# Replacements in a minibinder against a Chlorobiaceae archease domain protein

The surface this 65-residue minibinder covers, on an archease domain-containing protein from Chlorobiaceae, combines a partly hydrophobic helix face with neighbouring strands and loops that offer a tryptophan and acidic side chains.

Target sequence: MGCVYCLCKGLSNDPLRRFLNMPHRQLDHTADLCFEVTAGSYPELLGEALCAMTEWIGPEWKNSAVERPFRIEAPDRVALLVDLLNEALALSQIYREAYGALSIRSSGEEFIEGAFLGRAISGARNEIKAVTWHGAKVEQRADGSWLAILLMDI

Starting binder: GFEEVFRGVYDRVQDRLPGLEGLFRDFLQREYDRDPELVELAFRANPDAFALRMAQKFEYEMENQ

Folding the sequences together gives this model.
Amino acid sequence: MGCVYCLCKGLSNDPLRRFLNMPHRQLDHTADLCFEVTAGSYPELLGEALCAMTEWIGPEWKNSAVERPFRIEAPDRVALLVDLLNEALALSQIYREAYGALSIRSSGEEFIEGAFLGRAISGARNEIKAVTWHGAKVEQRADGSWLAILLMDI
Amino acid sequence: GFEEVFRGVYDRVQDRLPGLEGLFRDFLQREYDRDPELVELAFRANPDAFALRMAQKFEYEMENQ
């Protein structure tokens, strides 16, 4: 069965998630927009990155729940993450949706298959045009946790 | 079709791709062939954003071969 990773604040009523669980933040940087994202595993890192992106976009949620399947194949963890997020941006732009959680059906070192979970939207506070390939980083820290640095074009 | 997408994308990003038109065309053809309908929809929905994403992916692939 697939696992659901991260629920954006707009899709979750968990007060502890809002208060105790701040695994991502926007950084000051010379790029347009930069996020630092942390998690206990790589799949959780993917979900947290999606949530960070969606929270900054600030969607005006409608009631229609949506599920958009994906399959991403890429040669490494940086490429998997960047491709995944850029696919979410493309689908969001096509269908006027935003996604706050990631359901992973299966994954390996060079692929991930699952679905974006979210809702239709009536608008958004901000636009992200692209997740930048240059400067993106993914690493596992000494304590076993995962870190990503993501740069966005707005 | 592909030609319309290529022309629209290249017109938007050509300044960052000097001397690379043919290689970029080959790259975009490969992306298009993976999912023509999705590429068409993404380009129509936001051509500036789509063109930027394609150029950046191409640049990354050129550097990391």
């Amino acid at each position: 069965m697939g696992c659901v990773y991260c629920l954006c604040k707009g899709l979750s009523n968990d007060p502890l998630r809002r208060f105790l669980n701040m695994p991502h933040r926007q950084l000051d940087h010379t790029a347009d927009l930069c996020f630092e994202v942390t998690a206990g595993s790589y799949p959780e890192l993917l979900g947290e990155a999606l949530c960070a992106m969606t929270e900054w976009i600030g969607p005006e949620w409608k009631n229609s729940a949506v599920e958009r399947p994906f399959r991403i194949e890429a040669p490494d963890r940086v490429a998997l993450l960047v491709d995944l997020l850029n696919e979410a941006l493309a689908l969001s732009q096509i269908y006027r949706e935003a996604y706050g959680a990631l359901s992973i059906r299966s994954s390996g070192e060079e692929f991930i298959e699952g679905a974006f979970l979210g809702r239709a939207i009536s608008g958004a506070r901000n636009e992200i045009k692209a997740v930048t390939w240059h400067g993106a980083k993914v690493e596992q820290r000494a304590d076993g946790s995962w870190l990503a640095i993501l740069l966005m074009d707005i | 079709g592909f030609e319309e997408v290529f022309r629209g994308v290249y017109d938007r990003v050509q300044d960052r791709l000097p001397g690379l038109e043919g290689l970029f065309r080959d790259f975009l053809q490969r992306e298009y062939d993976r999912d023509p309908e999705l590429v068409e929809l993404a380009f129509r929905a936001n051509p500036d954003a789509f063109a930027l994403r394609m150029a950046q992916k191409f640049e990354y692939e050129m550097e990391n071969q």

All structures and binding changes here come from computational prediction, with nothing measured at the bench. Each design is built on and compared with the best one so far, called the parent.

## A45→L

A45, in the binder's third helix, rests against target Q93 and I94. The A45→L variant is predicted to be a far worse binder than the parent. It cannot be placed reliably on the target, which suggests that leucine is too bulky for this spot.

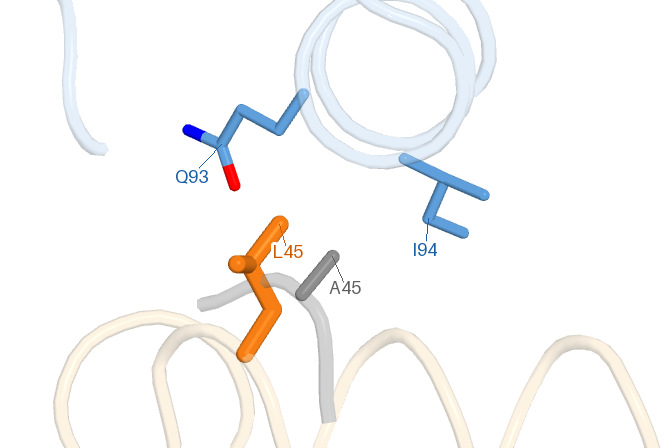
A45→L beside target Q93 and I94, with the old side chain gray, the new one orange and target residues blue. Here and below, any dashes link polar atoms that lie close in one sampled model; the text follows the consensus of the predictions, so the two can differ.

## A49→S

A49, in the binder's fourth helix, touches target K129. Against the parent, A49→S likely wins on predicted binding, and by a wide margin.

Serine keeps that contact and adds hydrogen bonds to target Q93 and the backbone of K129. Its hydroxyl probably helps by satisfying nearby polar groups with very little extra bulk. S49 is carried forward in the new parent.

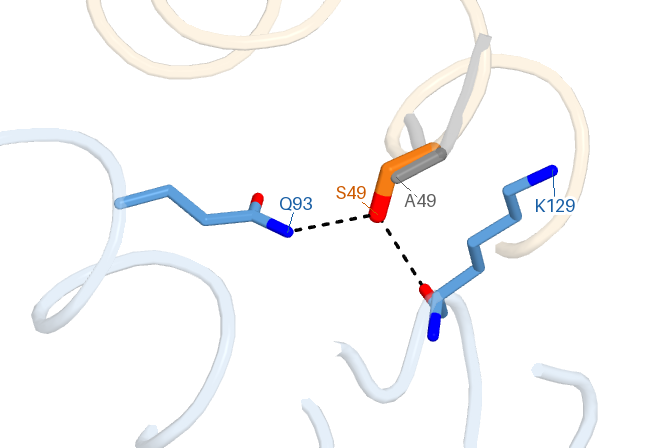
A49→S with target Q93 and K129.

## Y60→F

Further along the fourth helix, binder Y60 lies against target W133. In the Y60→F variant, the modelled hold on the target is much weaker. No dependable binding arrangement emerges. Only the hydroxyl has been removed, so it seems to matter, although the contact with W133 does not explain why.

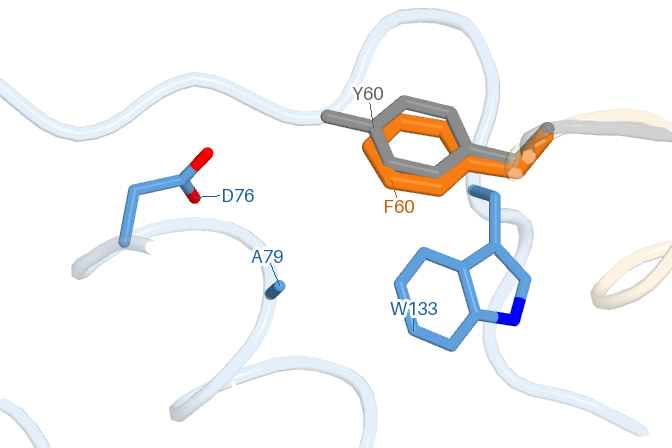
Y60→F overlaid on the parent's pose, near target D76, A79 and W133.

## K57→L

Binder K57, also in the fourth helix, forms a salt bridge with target D83 and touches W133. The sequence containing K57→L is predicted to bind far more loosely. Its position on the target is uncertain. Leucine offers hydrophobic surface but cannot pair with aspartate, a plausible cause of the loss.

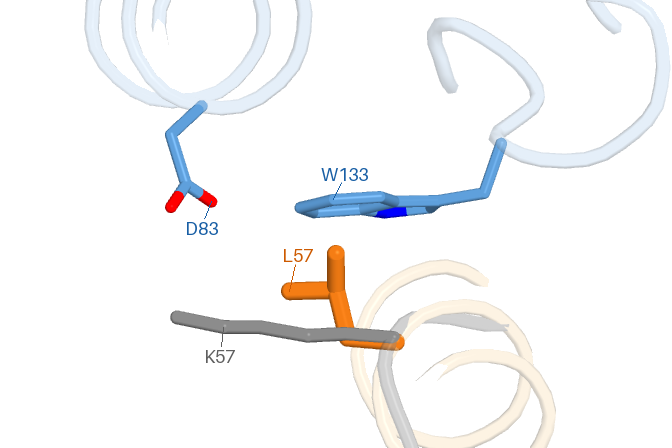
K57→L overlaid on the parent's pose, with target D83 and W133.

## Q56→M

Next door in the binder, Q56 hydrogen-bonds to D153 on a target strand. Q56→M seems to diminish predicted affinity sharply.

Methionine finds no lasting partner and the binder shifts. Binder R53 loses its hydrogen bond to the target's K129 backbone, and K57 loses its salt bridge to target D83. The polar link to D153 may therefore help align the whole helix.

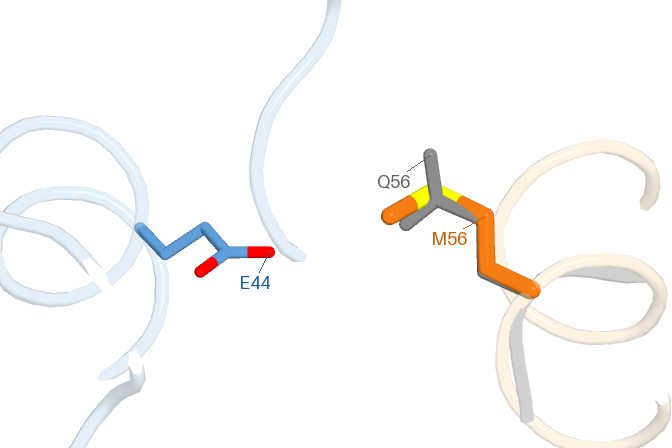
Q56→M near target E44, with the parent overlaid on the variant's pose.

## Y60→V

This replacement swaps the binder ring that meets target W133 for a short, branched side chain. The Y60→V variant is computed to be a much poorer binder than the parent. It has no well-defined placement, perhaps because valine lacks tyrosine's reach and flat surface.

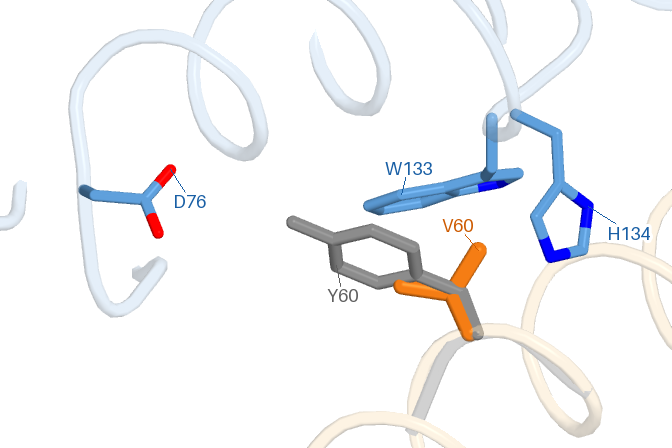
Y60→V in the parent's pose, with target D76, W133 and H134.

## R53→D

From the fourth helix, binder R53 touches target N86, A90 and A130 and hydrogen-bonds to Q93 and the K129 backbone. Against the parent, R53→D likely loses heavily on predicted binding.

The complex can no longer be modelled with confidence. Aspartate is probably too short to span the target's helix and strand, and it brings negative charge to a surface that already has acidic residues.

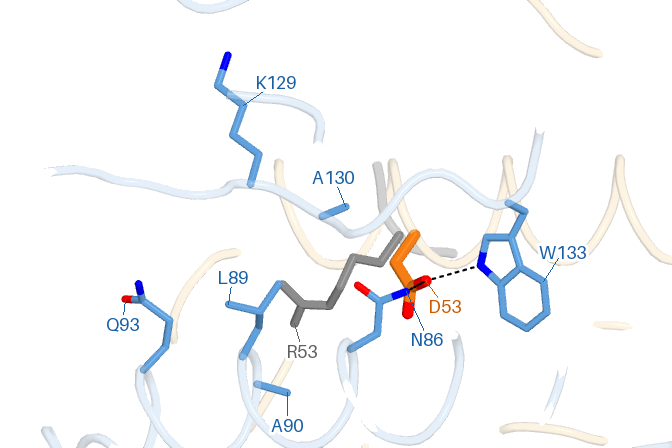
R53→D among target N86, A90, Q93, K129 and A130.

## K57→Q

Here a neutral, polar residue replaces the binder lysine that pairs with target D83 and leans on W133. In the K57→Q variant, the binder's hold is expected to be far weaker. No reliable pose is found. Taken with the leucine result, this suggests that lysine's charge, length or both matter.

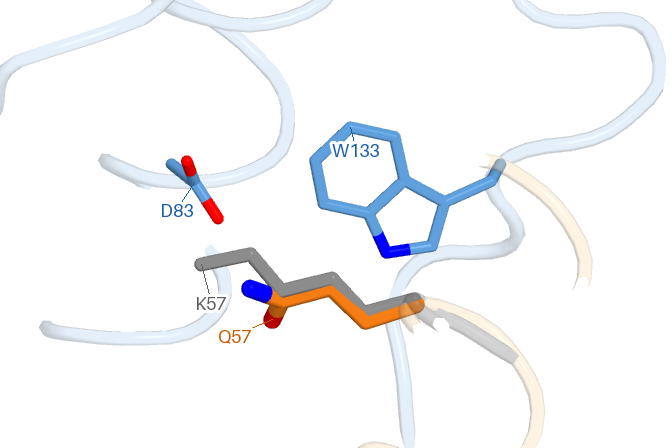
K57→Q in the parent's pose, beside target D83 and W133.

## Q56→K

This design puts a positive charge where binder Q56 hydrogen-bonds to target D153. The sequence containing Q56→K binds much more loosely in the prediction. A salt bridge looks possible on paper, yet the binder has no clear seat on the target. Opposite charge alone is apparently insufficient here.

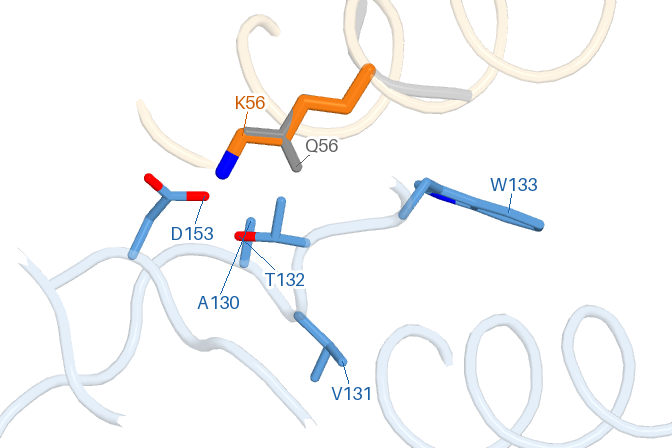
Q56→K overlaid on the parent's pose, near target A130, T132, W133 and D153.

## A42→M

In the parent, A42 of the third helix touches target I94. A42→M seems to reduce computed affinity greatly.

Methionine contacts target A90 instead, and binder R53 loses its hydrogen bond to the K129 backbone. As at position 45, a larger side chain may disturb the close fit against the target helix.

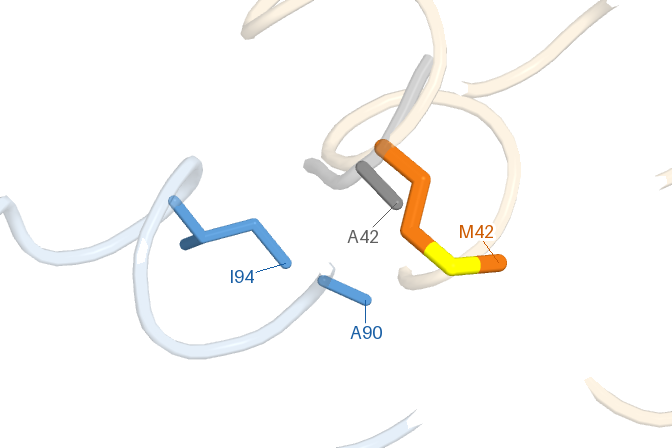
A42→M with target A90 and I94.

## Y60→M

A flexible hydrophobic chain now takes the place of the binder ring against target W133. The Y60→M variant is predicted to be a far worse binder than the parent. Its docking is unresolved, suggesting that length and hydrophobicity cannot stand in for tyrosine.

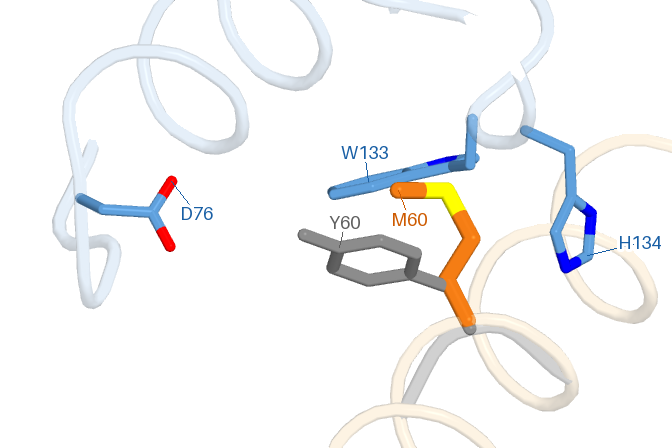
Y60→M in the parent's pose, near target D76, W133 and H134.

## Y60→L

Leucine, which suits helices well, replaces the same binder tyrosine beside target W133. Against the parent, Y60→L likely loses a great deal of modelled binding. Again no trustworthy pose appears. Phenylalanine, valine, methionine and leucine all lack the combination of ring and hydroxyl, which may be what this position needs.

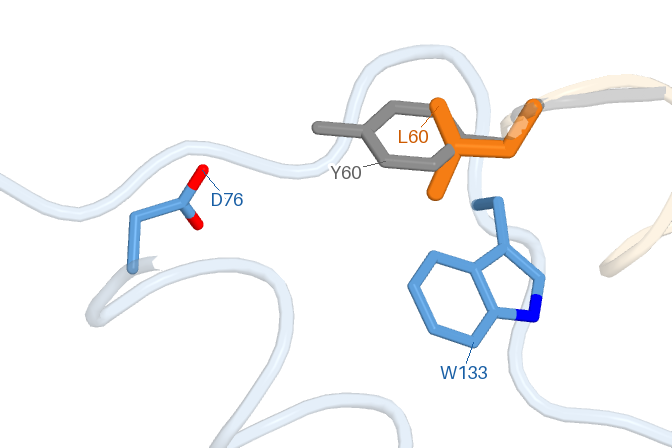
Y60→L overlaid on the parent's pose, with target D76 and W133.

## Q56→Y

This replacement exchanges the binder amide bonded to target D153 for a large aromatic side chain. In the Q56→Y variant, the predicted hold on the target is stronger.

Y56 keeps a hydrogen bond to D153 while lying against target A130, T132, W133 and D153 itself. Binder L52 trades target A130 and D153 for K129, and R53 gives up its bond to the K129 backbone, so that bond appears dispensable. Tyrosine probably gains by adding packing while preserving the polar link that methionine loses. Y56 joins S49 in the parent.

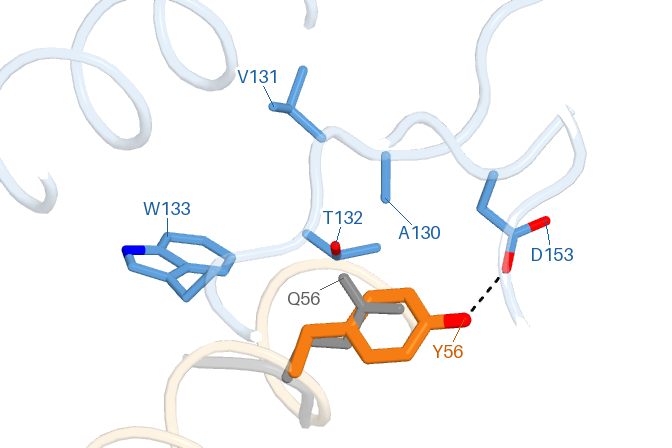
Q56→Y among target A130, T132, W133 and D153.

## E63→F

E63, near the binder's C-terminus, only grazes target H134 in this parent. The sequence containing E63→F is expected to bind more loosely. Phenylalanine makes no persistent contact with the target, while binder Y60 gains a hydrogen bond to target D76. These contacts do not account for the decline.

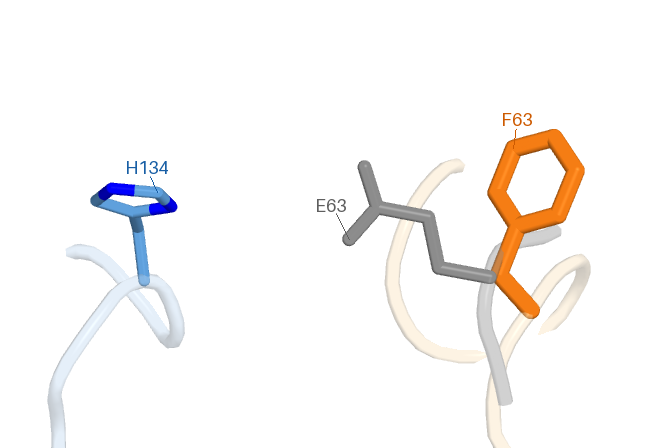
E63→F beside target H134.

## D26→E

D26 sits in the binder's second helix and has no regular contact with the target. D26→E seems to leave predicted affinity about intact. Glutamate also finds no target partner and keeps the same charge, which probably explains the tie. The parent retains D26.

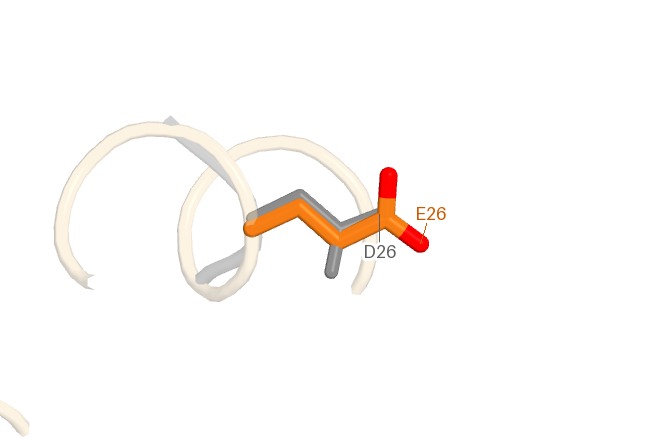
D26→E, with no target residue close enough to draw.

## Y56→L

Binder Y56 hydrogen-bonds to target D153 and also covers A130, T132 and W133. The Y56→L variant is modelled as a much worse binder than the parent. It cannot be docked with any certainty. Leucine has neither the broad ring nor a hydrogen-bonding group, and both losses may contribute.

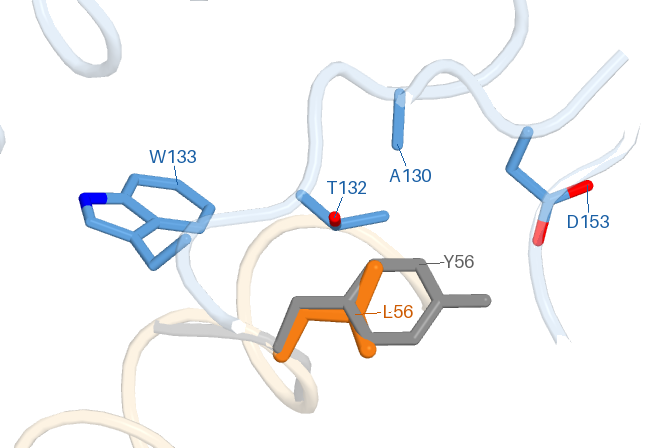
Y56→L in the parent's pose, with target A130, T132, W133 and D153.

## E63→V

A small hydrophobic residue replaces the binder glutamate that brushes target H134. Against the parent, E63→V likely ties on predicted binding, so E63 stays.

Valine makes no sustained target contact, while binder Y60 gains a hydrogen bond to target D76 and touches A79. The D76 bond also appears with E63→F, so an added hydrogen bond need not mean a better design.

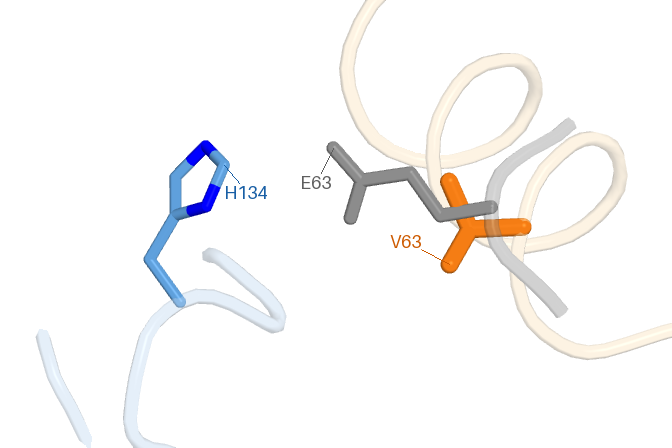
E63→V beside target H134.

## A49→S/Q56→Y and what this target wants

The best design overall carries A49→S/Q56→Y. It is predicted to bind far better than the starting binder, with a confidently modelled interface.

Final sequence: GFEEVFRGVYDRVQDRLPGLEGLFRDFLQREYDRDPELVELAFRANPDSFALRMAYKFEYEMENQ

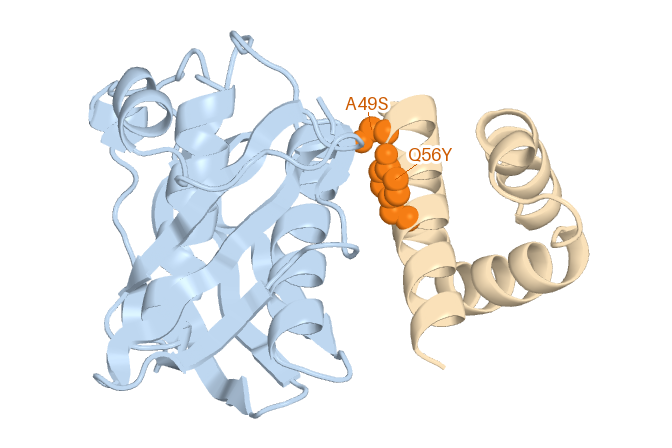
The whole final complex, with the target pale blue, the binder pale orange and the side chains from A49→S/Q56→Y as orange spheres.

The predictions favor small side chains at binder positions 42 and 45, where alanines join L41 against target I94. Binder N46, never varied, hydrogen-bonds to target E127. At position 49 they favor a small hydroxyl that reaches target Q93 and the K129 backbone.

Further along the fourth helix, they favor long, positive side chains at 53 and 57, although K57's salt bridge to target D83 is not seen in the final model, leaving its contact with W133. Tyrosine is preferred at 56, where it combines packing with a hydrogen bond to target D153, and at 60, where even phenylalanine falls far short.

They argue against bulk at 42 and 45, an acid at 53, leucine or glutamine at 57, lysine at 56, and purely hydrophobic replacements for either tyrosine. The changes tried at the peripheral positions 26 and 63 bring no predicted gain.